# Editing a nanobody against an Ignavibacteriota sorting-domain protein

The target is a secretion system C-terminal sorting domain-containing protein from unclassified Ignavibacteriota, possibly just one domain of it.

Target sequence: MVQNYPNPFNPSTIIKYQPPADGLVTLRIYDILGKEITTLVNGKQSSGVYEVVFDASQLASGIYVYRLDIISAADSKSVNYTSAKKMLLVK

Starting nanobody, numbered sequentially along the chain: QVQLVESGGGLVQAGDSLRLSCAASGRISNLKAMGWFRQAPGKERERVASILLFEDFADYADSVKGRFTISRDNAKRTLYLQMNTLKPEDTAVYYCAARDWDDNEYWGQGTQVTVSS

The two are predicted to dock like this:
């Protein structure tokens, strides 16, 4: 998963990711205290390149974390891929 | 339920170091974040340092950056705050806090840190 661009951002940024295989993909946003802010992606996706826009117009300036999880359809008990990165909202 | 118990507070002089510990017990496998907060008399409680457990992302308040370090042991049962170069303005009750994946918050009882000049 690639660092969001722009970063710092105001109020929107693009998160690009590339599932290496088909699976259930979740992309969630947290604050630095671990509070879930929103879920940007929650569904089946084939392998490939994806972009999503995160609109933080309703959020305060600060650091947020985005986390990508991919679960294989063949093994729903384990995460095949996980990645997380920080992003900085400057309003 | 999660129980948090802080220890390691005390009276120290400016420039000294102190290490706080937070022992966590109960359903700790479901925690996603932990942190240290402090409250001086007559002031609002403020975040000192926090860590996201799923990626070990640590973050610090500007007032403590470079002086304080948050860490945890390999078993993830104890959270630490190493406080170096202590200043009188660091005087406060320090609280350990945790958040689980259901977004429940847990707080310890607090430990007093007093820094004299």
């Amino acid at each position: 998963m690639v660092q969001n661009y722009p970063n710092p951002f105001n109020p929107s940024t693009i998160i690009k990711y590339q599932p290496p295989a088909d699976g259930l993909v979740t992309l969630r946003i947290y604050d630095i205290l671990g509070k879930e802010i929103t879920t940007l992606v929650n569904g089946k996706q084939s392998s490939g390149v994806y972009e999503v826009v995160f609109d933080a117009s309703q959020l305060a300036s600060g650091i947020y974390v985005y986390r990508l999880d991919i679960i294989s359809a063949a093994d729903s008990k384990s995460v095949n891929y996980t990645s997380a990165k920080k992003m900085l909202l400057v309003k | 339920q999660v129980q948090l118990v802080e220890s390691g507070g005390g009276l120290v002089q400016a420039g000294d170091s102190l290490r706080l510990s937070c022992a966590a017990s109960g359903r700790i496998s479901n925690l996603k974040a932990m942190g240290w907060f402090r409250q001086a008399p007559g002031k609002e409680r403020e975040r000192v340092a926090s860590i996201l457990l799923f990626e070990d992302f640590a973050d610090y308040a500007d007032s403590v950056k470079g002086r304080f370090t948050i860490s945890r042991d390999n078993a993830k049962r104890t959270l630490y705050l190493q406080m170096n170069t202590l200043k009188p303005e660091d005087t406060a009750v320090y609280y350990c806090a945790a958040r689980d994946w259901d977004d429940n918050e847990y707080w310890g009882q607090g430990t007093q840190v007093t820094v004299s000049s």

Every structure and binding outcome here is a computed prediction, not a laboratory measurement.

## K32L+L52A

We begin with K32L+L52A, which the calculation strongly disfavors. In the starting design, our current lead, K32 in the binder's CDR1 hydrogen-bonds to the backbone of target G34, while L52 in CDR2 rests against target V65. Leucine's side chain cannot make that bond, and alanine offers little hydrophobic surface. The model finds no convincing placement for this design, and either edit could be responsible.

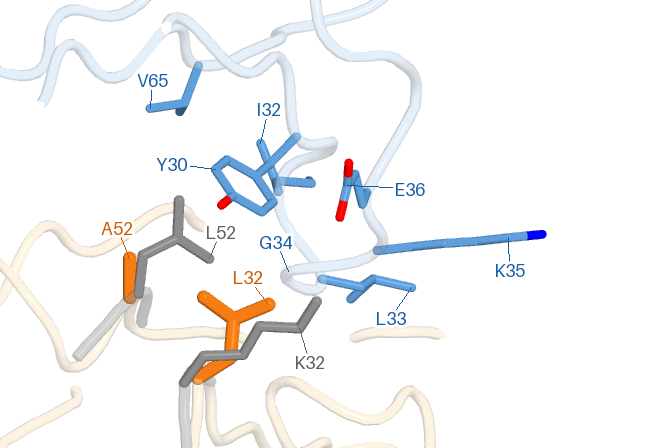
K32L+L52A overlaid on the earlier pose near target G34 and V65, with old side chains gray, new ones orange and target residues blue. In every panel, a dashed line is a polar contact in that particular model; some don't hold up in repeat predictions, and the text doesn't count them.

## K32L+R99I

With K32L+R99I, the nanobody is far less likely to bind, by the model. R99 in CDR3 normally hydrogen-bonds to the backbone of target L33 and lies along G34 and K35. Two hydrogen-bond donors facing the same target loop thus become hydrocarbon, which may explain why no reliable pose emerges.

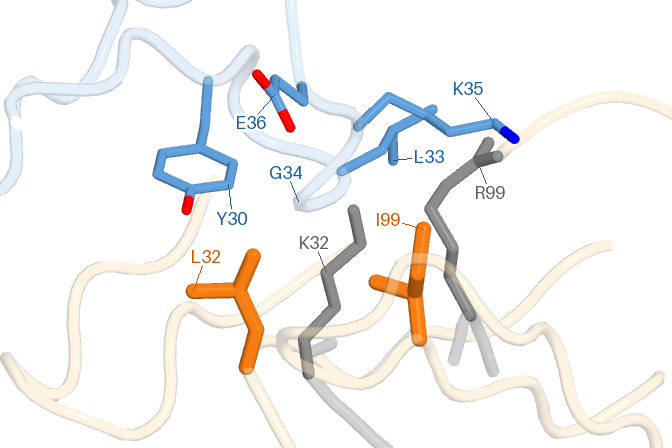
K32L+R99I beside target L33, G34 and K35.

## L52A+D103N

L52A+D103N is predicted to be severely damaging. Binder D103 in CDR3 only grazes target G34, K35 and E36, whereas L52 has a firm contact with V65. The new binding arrangement is uncertain. We might suspect the shortened side chain at 52, but it has only appeared with another edit.

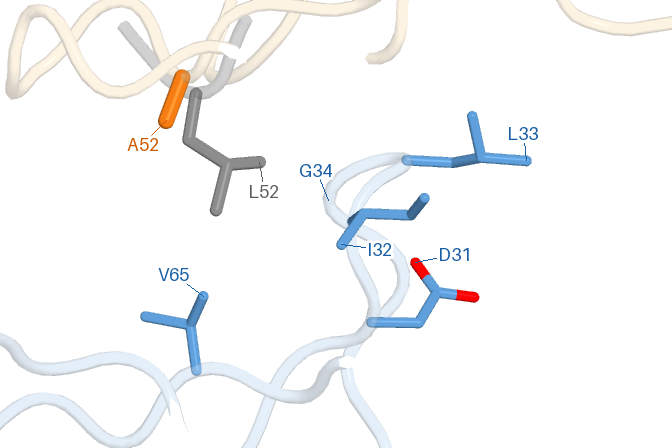
L52A overlaid on the earlier pose near target I32 and V65.

## L52I+N104Q

Next is L52I+N104Q, and the modelled interface improves. Position 52 trades target V65 for I32, in the target loop. Isoleucine branches closer to the backbone than leucine and may fit that spot better. Position 104 in CDR3 makes no lasting target contact before or after, though we cannot exclude an indirect contribution. Both edits enter the current lead.

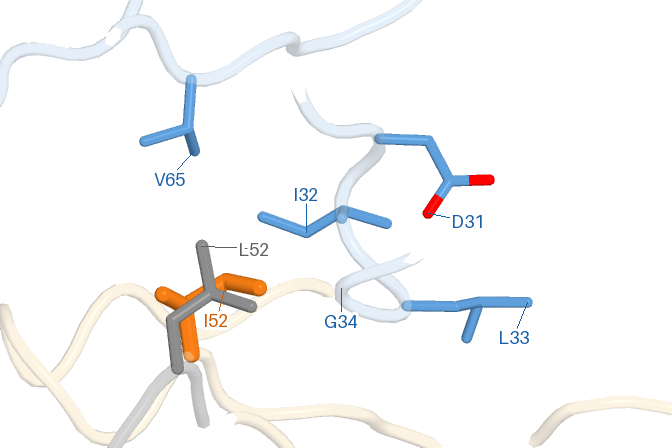
L52I with target I32 and V65.

## I52L+F57L

I52L+F57L is predicted to bind more weakly. Restoring leucine moves binder position 52 from target I32 back to V65. In the same CDR, F57 lies against target V65, K85 and K86, and the smaller leucine loses K85. Either change could account for the decline, and we keep the current lead.

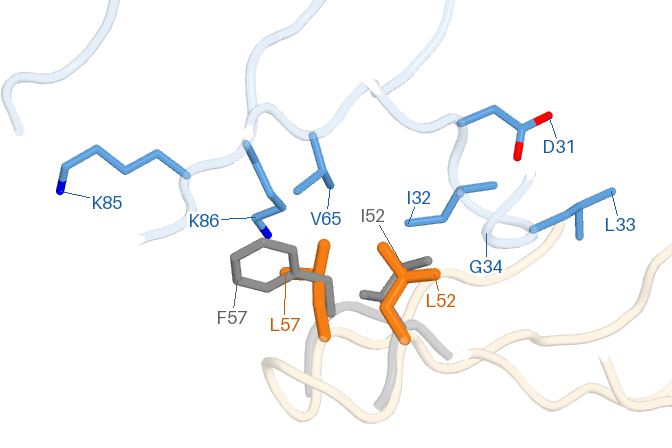
I52L+F57L near target I32, V65, K85 and K86.

## K32Y

On its own, K32Y makes the modelled interface deteriorate sharply. The lysine's hydrogen bond to the target G34 backbone is at stake, and the tyrosine design has no trustworthy pose. Tyrosine can donate a hydrogen bond too, but its rigid ring probably cannot follow the path of a slender lysine.

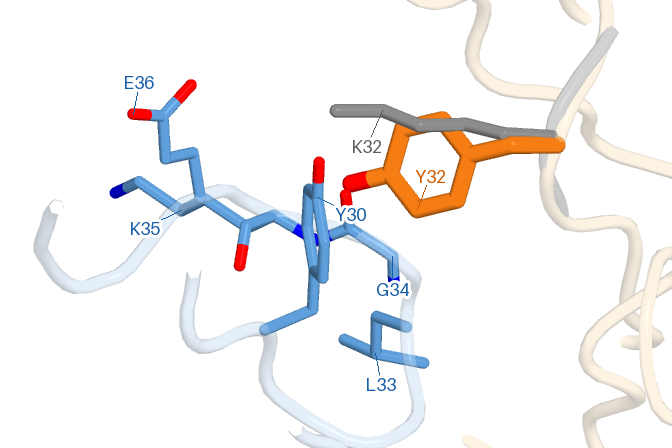
K32Y overlaid on the earlier pose near target Y30 and G34.

## E55I

E55I is strongly favored by the calculation. Binder position 55 in CDR2 touches target A84 both before and after, and the gain comes even though binder F57 loses V65. So why the improvement? Alanine's methyl group offers a carboxylate nothing in return for shedding water, and a hydrophobic neighbor plausibly suits it better. E55I joins the current lead.

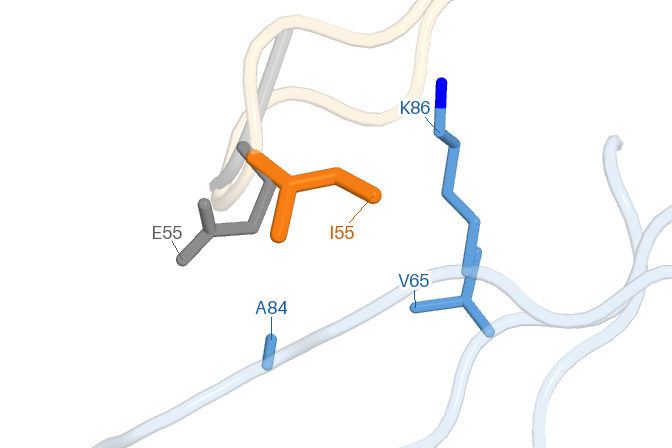
E55I beside target V65, A84 and K86.

## I52L+F57L

With I55 in place, I52L+F57L leaves predicted binding essentially unchanged. This time L52 keeps target I32 and adds L33 and V65, while position 57 gives up I63 and retains K86. The same pair cost us something earlier, so its effect appears to depend on its neighbors. The current lead stays.

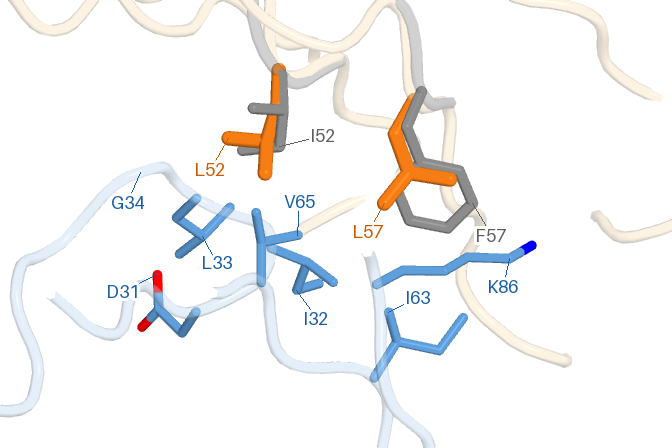
I52L+F57L among target I32, L33, I63, V65 and K86.

## D59S

The edit D59S is predicted to be tolerated, with no real gain. Binder D59 in CDR2 leans against target I32, and the shorter serine scarcely reaches it. That suggests neither the contact nor the negative charge is essential. We leave D59 in place.

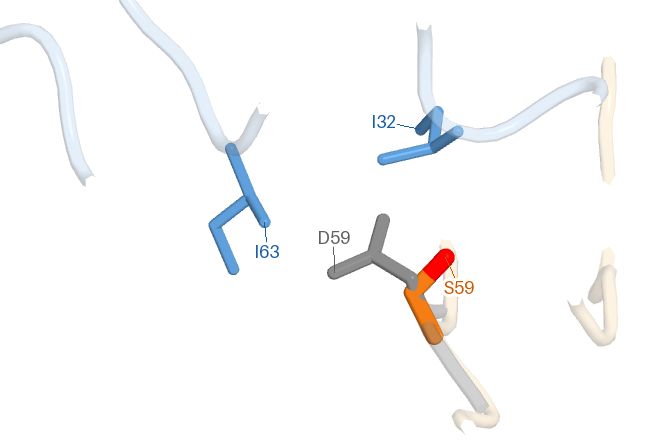
D59S near target I32 and I63.

## S50H+I52V

For S50H+I52V, the model makes binding much less likely. Binder S50 in CDR2 hydrogen-bonds to the backbone of target I32, the residue that I52 also touches. Histidine may crowd this site, and valine may fall short of it. Without a dependable pose, we cannot tell which matters.

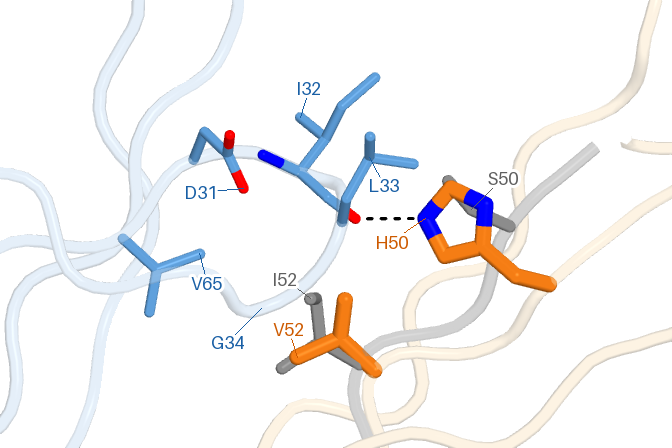
S50H+I52V at target I32, L33 and G34.

## K32R

K32R is predicted to weaken binding. Arginine keeps the positive charge and still touches target G34, but the backbone hydrogen bond disappears. Binder R99 also loses its bond to target L33 and its contact with G34, while D103 is no longer close to target E36. The broader arginine tip seems to disturb the whole arrangement around this loop, so charge alone is not enough.

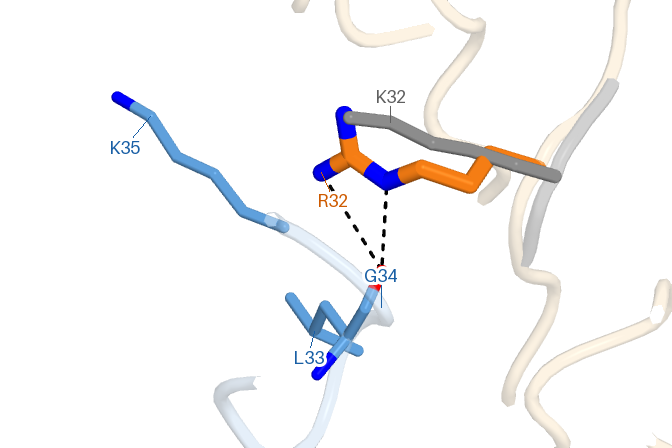
K32R beside target L33, G34 and K35, with the old binder overlaid on the new pose.

## S50F

The calculation heavily disfavors S50F. Phenylalanine removes the hydroxyl that bonds to the target I32 backbone, and the model cannot place the binder with any certainty. Target I32 and L33 are hydrophobic, but this position apparently needs a compact polar group to meet the main chain.

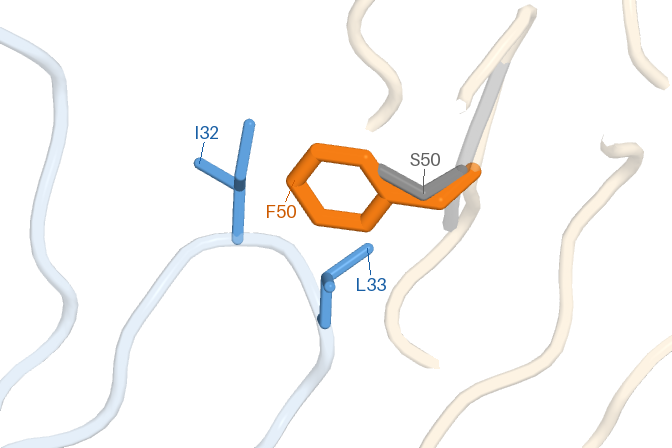
S50F overlaid on the earlier pose near target I32 and L33.

## I55M+D103G

With I55M+D103G, the modelled interface deteriorates. Methionine keeps target A84 and reaches V65 and K85 as well. Glycine takes binder position 103 out of contact, removing a negative charge near the likewise negative target E36. Both changes sound helpful, so the contacts do not explain the result. Added flexibility at either position is one possibility.

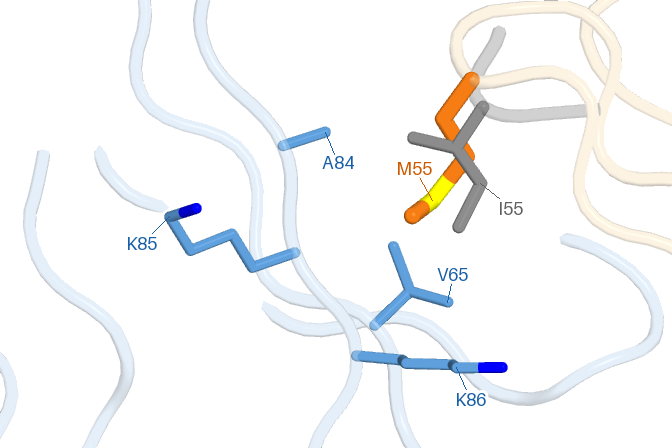
I55M with target V65, A84, K85 and K86.

## K32L+F57R

K32L+F57R is predicted to be very damaging, and its pose is unresolved. Leucine again removes the donor for target G34. Arginine replaces a ring lying against target I63 and K86, potentially putting like charges together. Since K32 has been sensitive to other edits, we cannot judge F57R separately.

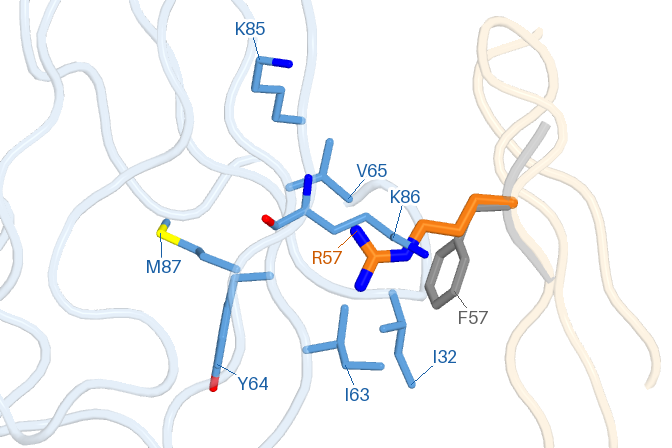
F57R overlaid on the earlier pose near target I63, V65 and K86.

## I52D

Given I52D alone, the binder is predicted to bind far more weakly. Binder I52 sits against target I32, and with aspartate no credible complex forms in the model. Burying a charge among nonpolar side chains is costly, which fits the better showing of isoleucine and leucine here.

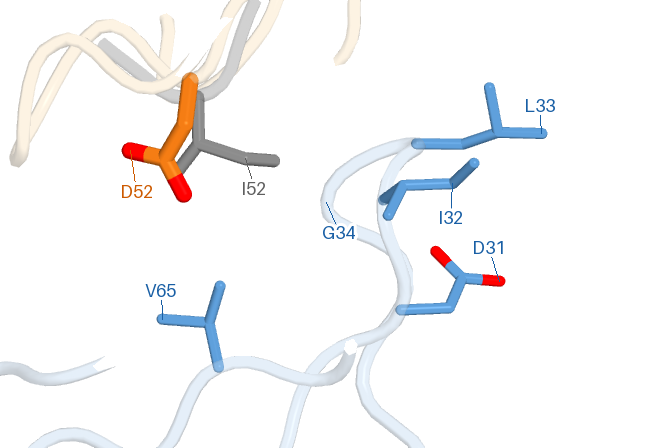
I52D overlaid on the earlier pose near target I32, L33 and V65.

## I55D+R99Y

I55D+R99Y is strongly disfavored by the calculation, which settles on no clear pose. Aspartate returns an acid to the position facing target A84, where isoleucine outdid glutamate. Tyrosine replaces the arginine that bonds to the target L33 backbone. Either could do harm, and this design does not separate them.

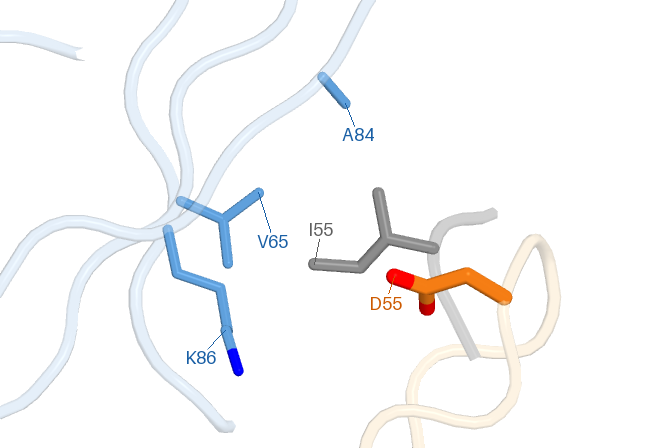
I55D overlaid on the earlier pose near target A84 and K86.

## D103V

Under D103V, the modelled interface deteriorates badly. Valine removes the like-charge pairing with target E36 but makes no stable target contact, and the binder shifts. Binder K32 loses its hydrogen bond to G34, and framework residues F37 and R47 leave target L33. New contacts, from binder A33 to L33, I52 to G34 and I55 to R67, evidently do not compensate. Perhaps aspartate helps hold CDR3 in shape.

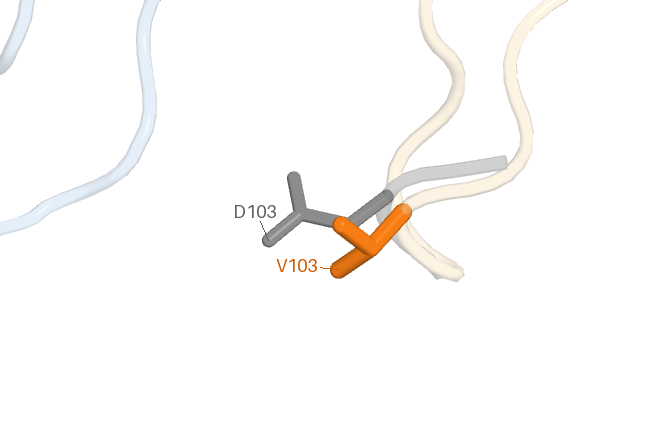
D103V, with the old binder overlaid on the new pose and no target residue close enough to draw.

## F57L+D102S

F57L+D102S is predicted to bind more tightly. Leucine keeps target K86 and lets go of I63, while position 102 in CDR3 has no persistent target contact as either residue. These contacts do not account for the gain. It could come from a better fit at 57 or an indirect effect of removing a charge. Both edits pass into the current lead.

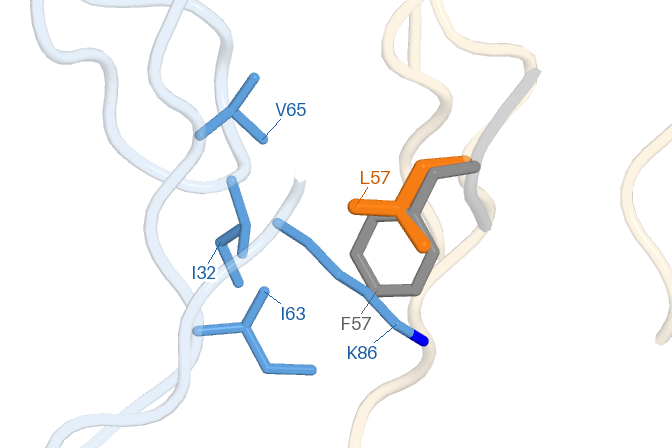
F57L near target I63, V65 and K86.

## S50N

By the model, S50N is about as likely to bind as the current lead. Asparagine preserves the hydrogen bond to the target I32 backbone and also touches L33. Elsewhere, binder I52 gains G34, L57 gains I32 and D103 gains K35, while K32 loses Y30, F37 loses L33 and R47 loses I32. The exchanges appear to balance, and we keep serine.

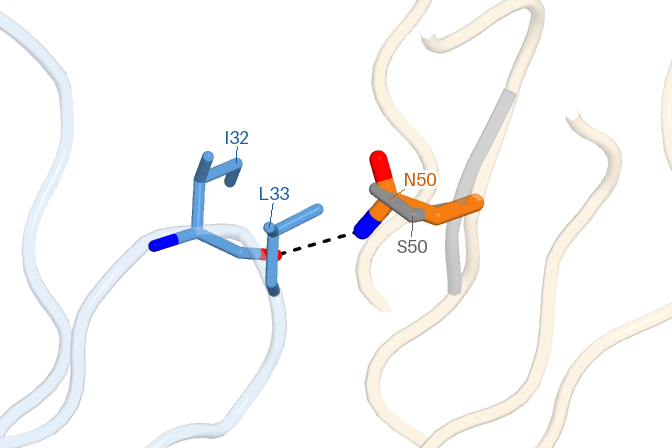
S50N beside target I32 and L33.

## L52I+E55I+F57L+D102S+N104Q

The best design overall carries L52I+E55I+F57L+D102S+N104Q. It is predicted to bind much more tightly than the starting nanobody, and the model is confident in its interface.

Final sequence: QVQLVESGGGLVQAGDSLRLSCAASGRISNLKAMGWFRQAPGKERERVASIILFIDLADYADSVKGRFTISRDNAKRTLYLQMNTLKPEDTAVYYCAARDWSDQEYWGQGTQVTVSS

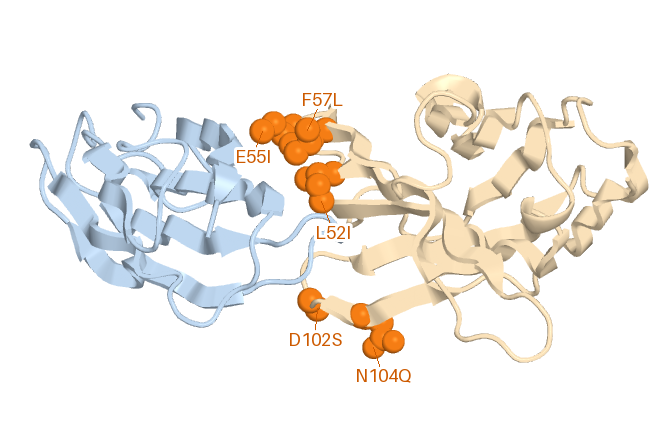
The whole final complex, with the target pale blue, the binder pale orange and side chains that differ from the start as orange spheres.

## What this target wants

The predictions favor a binder that grips the backbone of the target loop from I32 to G34. Binder S50 bonds to I32, R99 to L33, and K32 to G34. Position 50 suits a small polar side chain, serine or asparagine. Position 32 prefers lysine, even over arginine. R99 is worth keeping, although it was only replaced alongside other edits.

Around those bonds, the model favors hydrophobic contact. Binder I52 and framework R47 meet target I32 and L33, with F37 also against L33. On the target's strands, binder F54 covers Y30, V65, R67 and A84, and W101 meets Y30 and R67, though neither ring was varied. Isoleucine at 55, against A84 and K85, gives the clearest single gain. Leucine at 57 suffices against K86, and position 59 tolerates serine.

The calculations argue against acids at 52 or 55 and bulky rings at 32 or 50. They also favor keeping D103, which in the final design hydrogen-bonds to the backbone of target E36 despite their like charges. Across these designs, neither extra contacts nor the removal of an apparent repulsion guarantees tighter predicted binding.